# A minibinder for a YtkA-like domain

The starting design is a 73-residue minibinder that lies with two of its β-strands against the target, a YtkA-like domain-containing protein from Acidobacteriota. All structures and binding outcomes described here come from computation, and none has been measured.

Target sequence: MLIGPAGLLCAAQTQSDQQMASPHSGTAPSQKVPVIDGAAGPCSLELTVTTSDAKPVYAATIKVHVTYGFAGIRKLDLEAGTNADGKVKFIGLPSRVHRPPLEFQASKDQWVGTAAYNPDAECHARHDIMLQLPKPPVSK

Starting design: DEEIEIVIEVVEEENGRYYPRYRYRAYRRRRRLYAYRRGNRVYVRFRDSRGRYRTVRVIAYPGQPSTFRIRIR

This is the structural model for those sequences.
């Protein structure tokens, strides 16, 4: 029986993670991504929001409407903002949704973008969203 | 018909330190929401329409004021 200290040693801290985080990047990138958990399943999506110049967008608002469960009777709406690296992670997403894909909508001021995500195809994913101005009305 | 809305705000104040603050609203007056914080993690436990306990959460970090909104039906 592995009881007491031996069990704790098997769950010892991941000290290697600290070393893996330090060297090679050359800069001090943010590694901390805000997380919102919908508590509706095991799937997750990490989003990175950028401008057309690939610059991250701080405090972009990301929204998703999730319909799931039998006949789509269950609803979940999530909203969160991006960090300085333009990142946010949605967890607790259902593995099956009603009428996939989920459509994540990102906005900052007048700038908008979307990402489609199908948890049935890829339970843990990463997508980018490029914000653009919507088509201008008629310029004449 | 049965909807719970949870709004969690992360406040960047007090000498540049960040403290998750939360508030929440329940649109069903008989439901109890239990919110607690462990460091930068905010948890909200509630009882869903089927009588099961569920816990939603957010993880917020200093330097990133953000509002999280979770709406469940």
């Amino acid at each position: 029986m592995l009881i007491g200290p031996a069990g704790l040693l098997c769950a010892a801290q991941t000290q290697s993670d600290q070393q893996m985080a330090s060297p090679h990047s050359g800069t001090a990138p943010s590694q901390k991504v805000p997380v919102i958990d919908g508590a509706a399943g095991p799937c997750s999506l990490e989003l990175t929001v950028t401008t057309s110049d690939a610059k991250p967008v701080y405090a972009a608002t990301i929204k998703v409407h999730v319909t799931y469960g039998f006949a789509g009777i269950r609803k979940l709406d999530l909203e969160a903002g991006t960090n300085a690296d333009g990142k946010v992670k949605f967890i607790g997403l259902p593995s099956r949704v009603h009428r996939p894909p989920l459509e994540f909508q990102a906005s900052k001021d007048q700038w908008v973008g979307t990402a489609a995500y199908n948890p049935d195809a890829e339970c843990h994913a990463r997508h980018d969203i490029m914000l653009q101005l919507p088509k201008p009305p008629v310029s004449k | 018909d049965e909807e719970i809305e949870i709004v969690i705000e992360v406040v960047e104040e007090e000498n540049g330190r960040y403290y998750p603050r939360y508030r929440y609203r329940a649109y069903r007056r008989r439901r109890r929401l239990y919110a607690y914080r462990r460091g930068n993690r905010v948890y909200v436990r509630f009882r869903d329409s089927r009588g099961r306990y569920r816990t939603v959460r957010v993880i917020a970090y200093p330097g990133q004021p953000s509002t999280f909104r979770i709406r469940i039906r």

The binder's fifth strand pairs through backbone hydrogen bonds with target V35 and D37, and its sixth with target K75, D77 and E79. Binder V58, F68 and I70 gather around target I36, while binder R57 and R69 form salt bridges with target D37 and E79. Every change below is made in the binder, on the working design, meaning the best one so far.

## 1. R57F, Q64R and S66L

R57 bridges to target D37, the loop residue Q64 rests on target N83, and S66, on the sixth strand, has no stable partner. With all three changed, predicted binding is enhanced, and this variant becomes the working design.

F57 gives up the salt bridge but reaches target I91, and R64 moves to target Y58. L66 settles among target P34, Y58, A59, G81 and T82, while binder P65 and T67 gain backbone hydrogen bonds. Leucine plausibly covers a patch that serine is too small to fill, although this variant alone cannot apportion the credit.

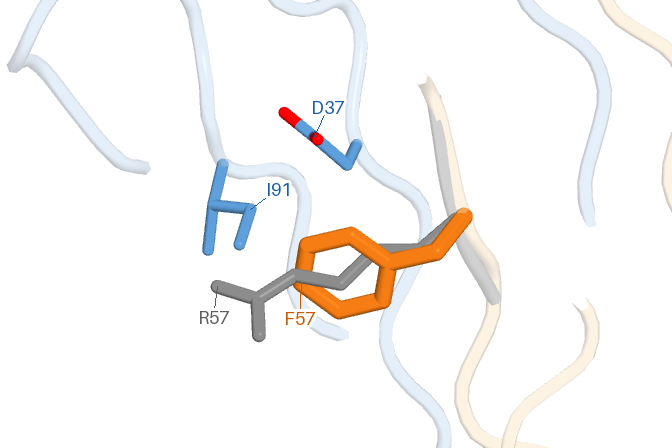
R57F beside target D37 and I91, with the old side chain in gray, the new one in orange and target residues in blue. Here and below, any dashes link polar atoms that lie close in one sampled model; a bond that most other predictions lack is treated as absent in the text.

## 2. F57P, L66D and F68L

F57 pairs with target D37, L66 occupies its new patch, and F68 lies against target P34, I36 and A80. Swapping in these changes is expected to leave a much weaker binder.

No reliable pose emerges. Proline lacks the amide hydrogen used in strand pairing, and aspartate brings charge to a largely nonpolar patch; either could be responsible, as could the smaller residue at 68.

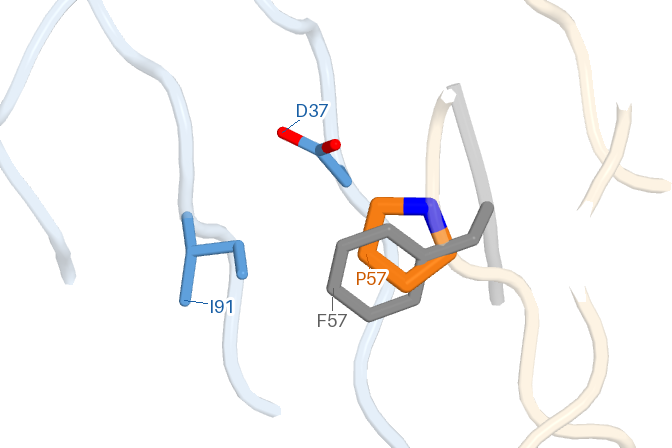
F57P near target D37 and I91, with the variant overlaid on the earlier pose.

## 3. V56I, L66F and I72V

V56 grazes target D37, G38 and A39, and I72 grazes target K75 and L76, whereas L66 is well embedded. The substituted binder ends up weaker in the prediction.

Positions 56 and 72 remain marginal. F66 touches only target P34 and N83, and the backbone hydrogen bonds of binder P65 and T67 disappear, suggesting that the ring fits this patch less well than leucine.

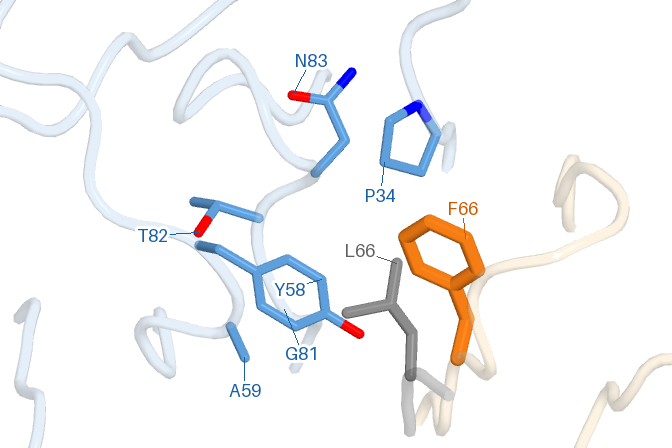
L66F with target P34, Y58, A59, G81, T82 and N83.

## 4. R54L and F68E

R54, on the fifth strand, hydrogen-bonds to the backbone of target A39, and F68 covers target P34, I36 and A80. The model suggests that the two changes severely hinder recognition.

The complex has no dependable pose. Leucine cannot supply the side-chain hydrogen bond, and burying glutamate against nonpolar residues is probably costly.

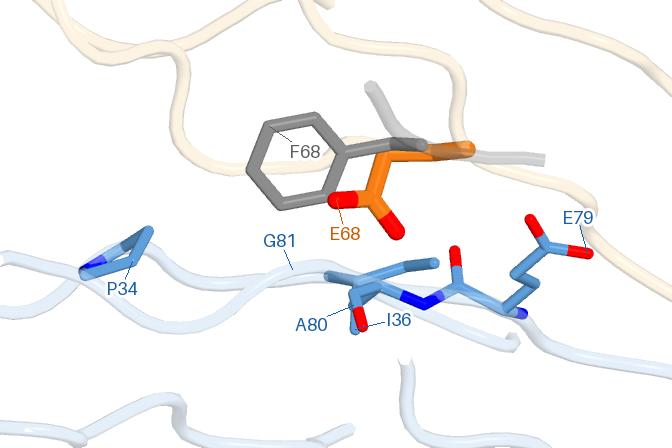
F68E overlaid on the earlier pose, among target P34, I36, E79, A80 and G81.

## 5. V58T, I70T and R71H

V58 and I70 both contact target I36, I70 also meets target L78, and R71 pairs with the backbone of target D77. For this variant, computed binding strength shrinks sharply.

The binder cannot be placed with confidence. Threonine suits a strand, but two new hydroxyls in the hydrophobic center are a likely liability. The histidine's part is unknown.

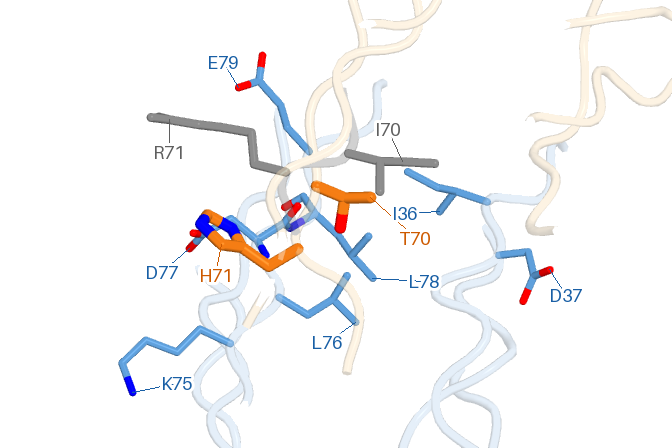
I70T and R71H superposed on the earlier pose, with target I36, D37 and K75 through E79.

## 6. R71D and R73Y

These sixth-strand arginines pair with the backbone at target D77 and K75, respectively. In terms of predicted binding, replacing them is a large step backward.

Both pairings survive, and Y73 adds a hydrogen bond to target D77. However, D71 sets a negative charge beside that same aspartate, and binder P65 and T67 lose their backbone bonds. Repulsion may outweigh the added contact.

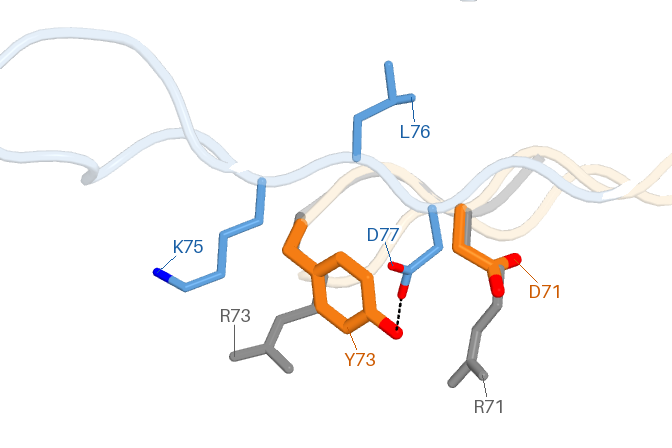
R73Y and R71D opposite target K75, L76 and D77.

## 7. F57A, R69K and I70E

F57 touches target D37 and I91, R69 bridges to target E79, and I70 sits on target I36 and L78. What follows from changing them is a severe impairment of modelled binding.

No convincing pose is found. Lysine conserves the charge at 69, so suspicion falls more on the glutamate facing two aliphatic side chains, perhaps compounded by the truncation at 57.

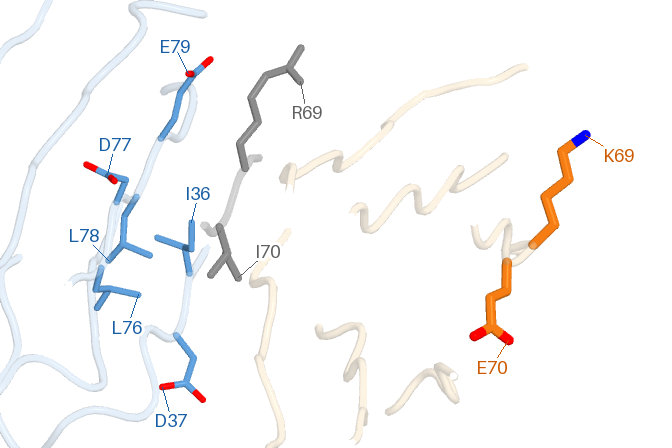
I70E and R69K placed on the earlier pose, near target I36, D37 and L76 through E79.

## 8. V58M and P65D

V58 leans on target I36, and the loop residue P65 makes a backbone hydrogen bond to target Y58. These substitutions are predicted to leave a far weaker binder.

M58 gains a backbone bond to target D37 but loses the contact with I36. D65 only brushes target Y58, whose hydrogen bond passes to binder R64. Methionine may fit less snugly than branched valine, and losing proline may loosen the loop.

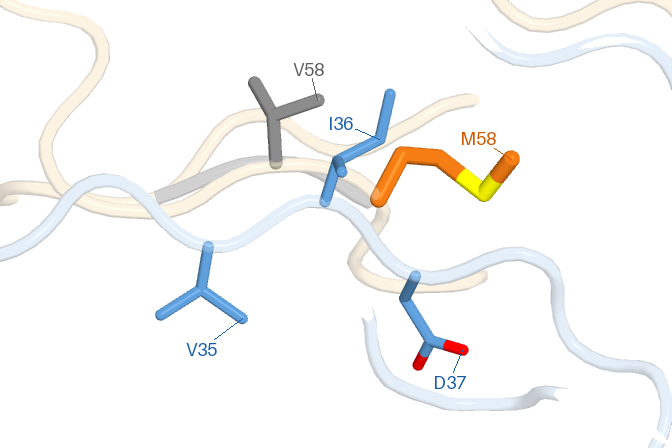
V58M alongside target V35, I36 and D37.

## 9. Y61F and F68Q

Y61 lies in a loop against target K32 and V33, and F68 belongs to the cluster around target I36. Make both changes and the binder ends up much weaker, by computation.

Its position on the target is uncertain. Y61F removes only a hydroxyl, so the likelier cause is glutamine, which is uncharged but still polar for this site.

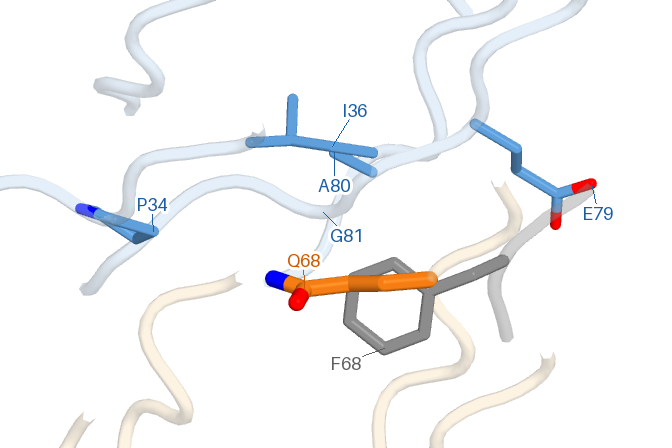
F68Q with target P34, I36, E79, A80 and G81.

## 10. R54M and V56K

R54 bonds to the backbone of target A39, near the like-charged target R74, and V56 lightly touches target D37 through A39. According to the model, this pair greatly hinders recognition.

M54 has no persistent contact, while K56 hydrogen-bonds to the backbone of target G38 and rests on A39. The lysine's contacts, and the removal of a charge near R74, apparently do not compensate for the lost arginine.

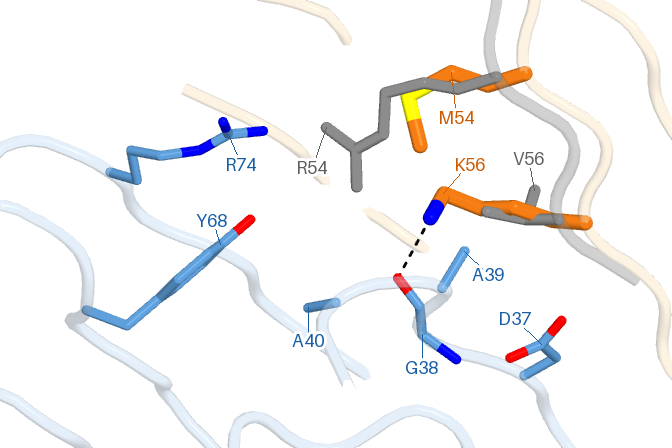
V56K and R54M near target D37 through A40, Y68 and R74.

## 11. V58A and F68L

V58 and F68 share target I36, and F68 also covers target P34 and A80. With these changes, predicted binding strength falls steeply.

A58 scarcely reaches target V35 and I36, and L68 keeps I36 and A80 but loses P34. Both residues remain nonpolar, which suggests that the cluster needs volume as well as hydrophobicity.

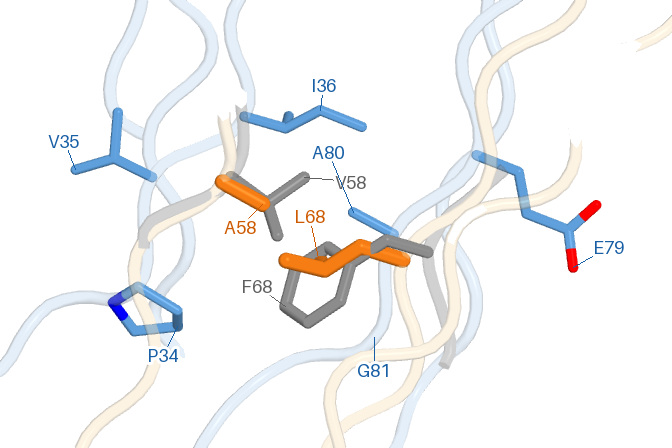
F68L and V58A with target P34, V35, I36, E79, A80 and G81.

## 12. F57R and R64Q

F57 contacts target D37 and I91, and R64 contacts target Y58; both changes restore starting residues. For computed binding this is an improvement, and the variant becomes the working design, retaining L66.

R57 recovers its salt bridge with target D37. Q64 stays on target Y58 and hydrogen-bonds to the backbone of target A84. Binder R54 adds bonds to target G38 and Y68, although binder T67 loses its pairing with target G81. Polar partners seem to suit these sites, but the two reversions are not separated.

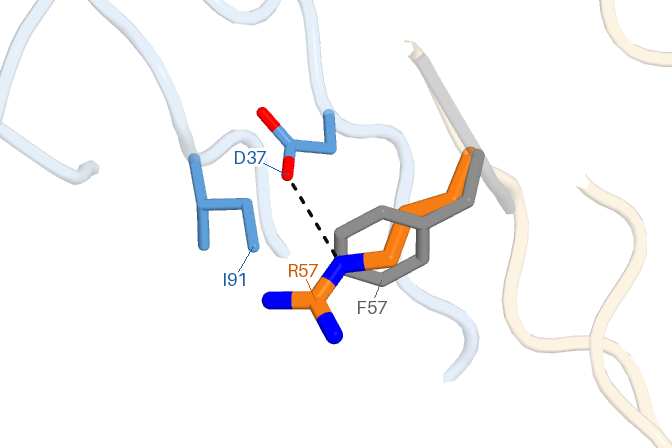
F57R beside target D37 and I91.

## 13. V56M and I59T

V56 now rests on target G38, and I59 both pairs with and lies against target V35. Changing the two brings a marked impairment of predicted binding.

The pose shifts. M56 extends to target A39 and T59 keeps its contacts, but binder R54 loses its bonds to target G38 and Y68. The longer methionine may crowd the place where R54 anchors.

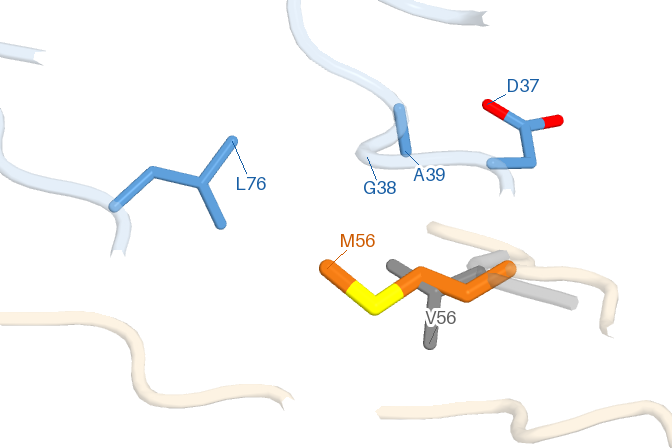
V56M with target D37, G38, A39 and L76.

## 14. P20V and V56M

P20 sits in a loop without stable target contact, and V56 touches target G38. Introducing this pair is expected to leave a considerably weaker binder.

V20 gains no partner and M56 stays on G38, yet the pose moves and binder R54 loses the same bonds. Their loss without I59T points toward methionine, though P20V could affect the fold.

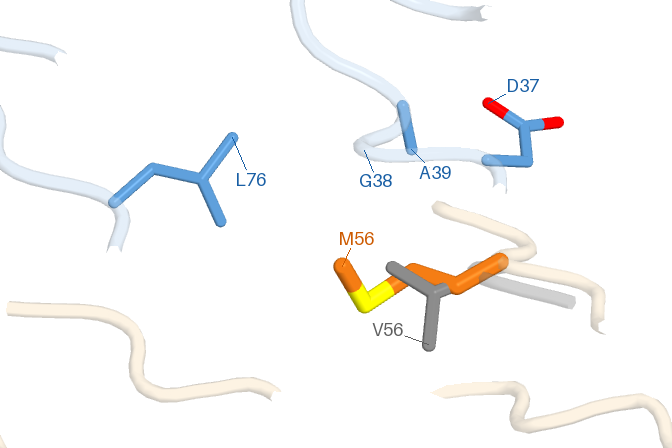
V56M near target D37, G38, A39 and L76.

## 15. P20V, V56M and G63N

The loop residues P20 and G63 have no lasting target contacts, while V56 meets target G38. With all three replaced, the modelled binder ends up far weaker.

In a shifted pose, V20 and N63 skim the target's N-terminal region, and M56 touches target G38 and A39. Binder R54 again loses its bond to G38, and the faint new contacts seem to offer little in return.

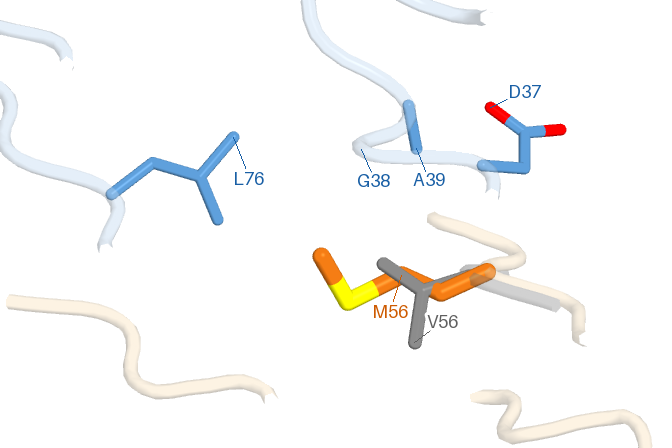
V56M with target D37, G38, A39 and L76, the old binder overlaid on the new pose.

## 16. P20V and I59T

P20 has no regular partner, and I59 lies against target V35. The model indicates that these changes strongly hinder recognition.

T59 keeps its contacts and binder R73 gains a salt bridge with target D77, but the pose shifts and binder R54 no longer packs against target A39. Threonine may be a poorer partner for nonpolar V35, though P20V remains a possible cause.

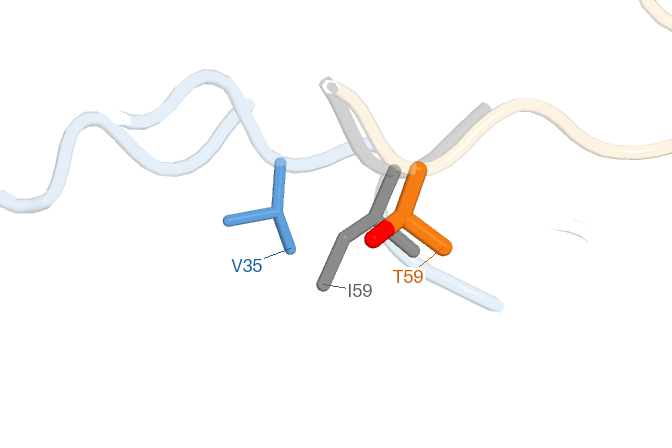
I59T beside target V35, the old binder overlaid on the new pose.

## 17. R32A and I59T

R32 is a loop residue with no consistent target contact, and I59 pairs with target V35. For this variant, expected binding strength drops substantially.

A32 makes no contact and T59 still meets V35, but binder R54 loosens from target G38 and A39, and binder R57 stops packing against target D37. The fifth strand may seat less well with threonine at 59.

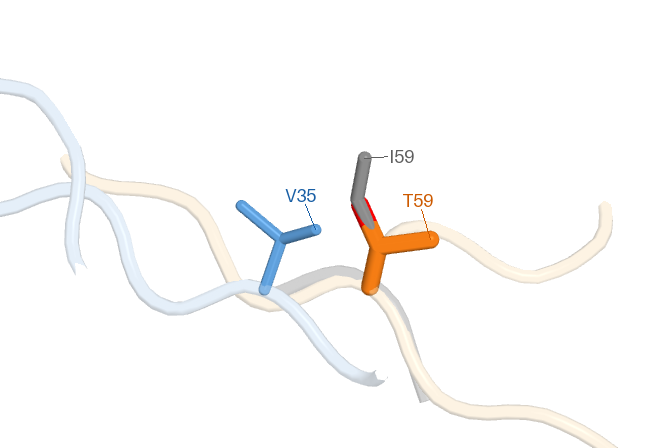
I59T against target V35.

## 18. N15D, V56M and I59T

The loop residue N15 has no stable target partner, while V56 and I59 contact target G38 and V35. In predicted binding, this combination is a major step backward.

The changed positions keep their contacts, but binder R54 loses its bond to target G38, and binder L66 withdraws from target A59 and T82. The disturbance seems to reach both strands.

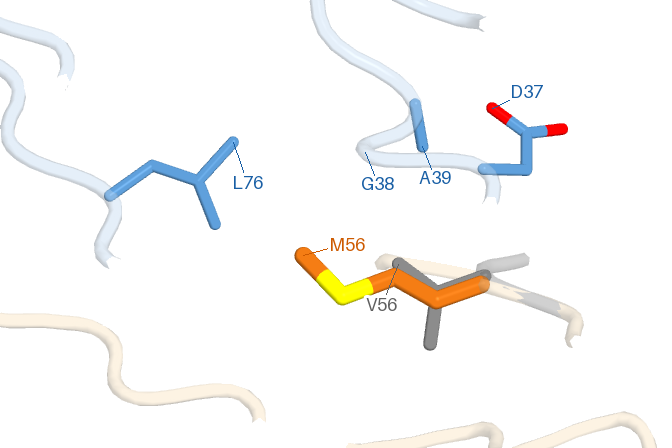
V56M among target D37, G38, A39 and L76.

## 19. N15D, Y22I and I59T

Neither N15 nor Y22, on the second strand, engages the target steadily; I59 lies on target V35. These changes impair modelled binding, though less severely than the preceding set.

T59 retains its contacts, and binder R73 gains a salt bridge with target D77. The contacts do not explain the decline, but every variant carrying I59T falls behind.

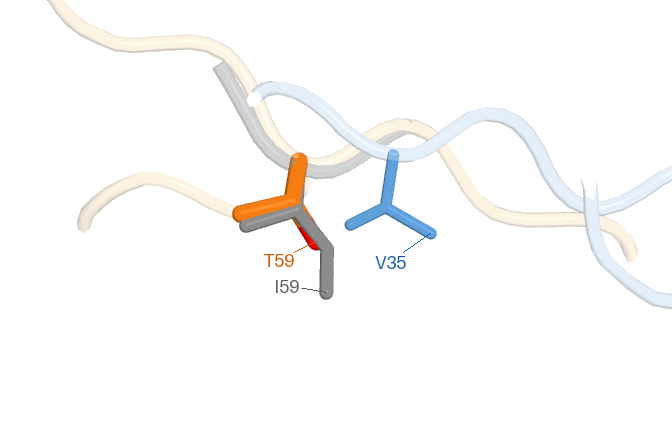
I59T next to target V35.

## What the target wants from a binder

The best design overall is variant 12, which has a confidently modelled interface and is predicted to bind far better than the start.

Final design: DEEIEIVIEVVEEENGRYYPRYRYRAYRRRRRLYAYRRGNRVYVRFRDSRGRYRTVRVIAYPGQPLTFRIRIR

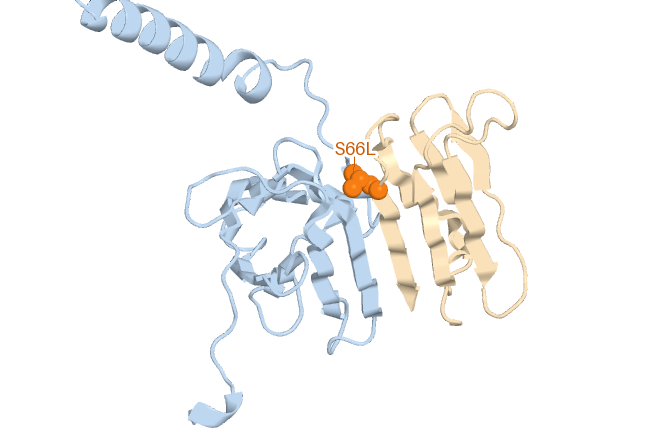
The final complex, with the target in pale blue, the binder in pale orange and the side chain that differs from the start as orange spheres.

Its only difference from the start is S66L, so the net gain belongs to that leucine. The predictions favor a medium-sized aliphatic side chain at binder position 66, against target P34, A59, G81 and T82; variants with aspartate or phenylalanine there fare worse.

They also favor intact pairing along both strands, around a hydrophobic center in which binder V58, F68 and I70 enclose target I36. At the margins they prefer arginines at binder positions 57 and 69 opposite target D37 and E79, R54 bonding to target G38, A39 and Y68, and Q64 reaching target A84. Compact valine at 56 and nonpolar isoleucine at 59 complete the fifth strand.

Since the unfavorable changes all come in combinations, the cautions are inferences. The predictions argue against polar or smaller residues in the hydrophobic center, proline in a pairing strand, an acid facing target D77, longer side chains at binder position 56, and threonine at 59.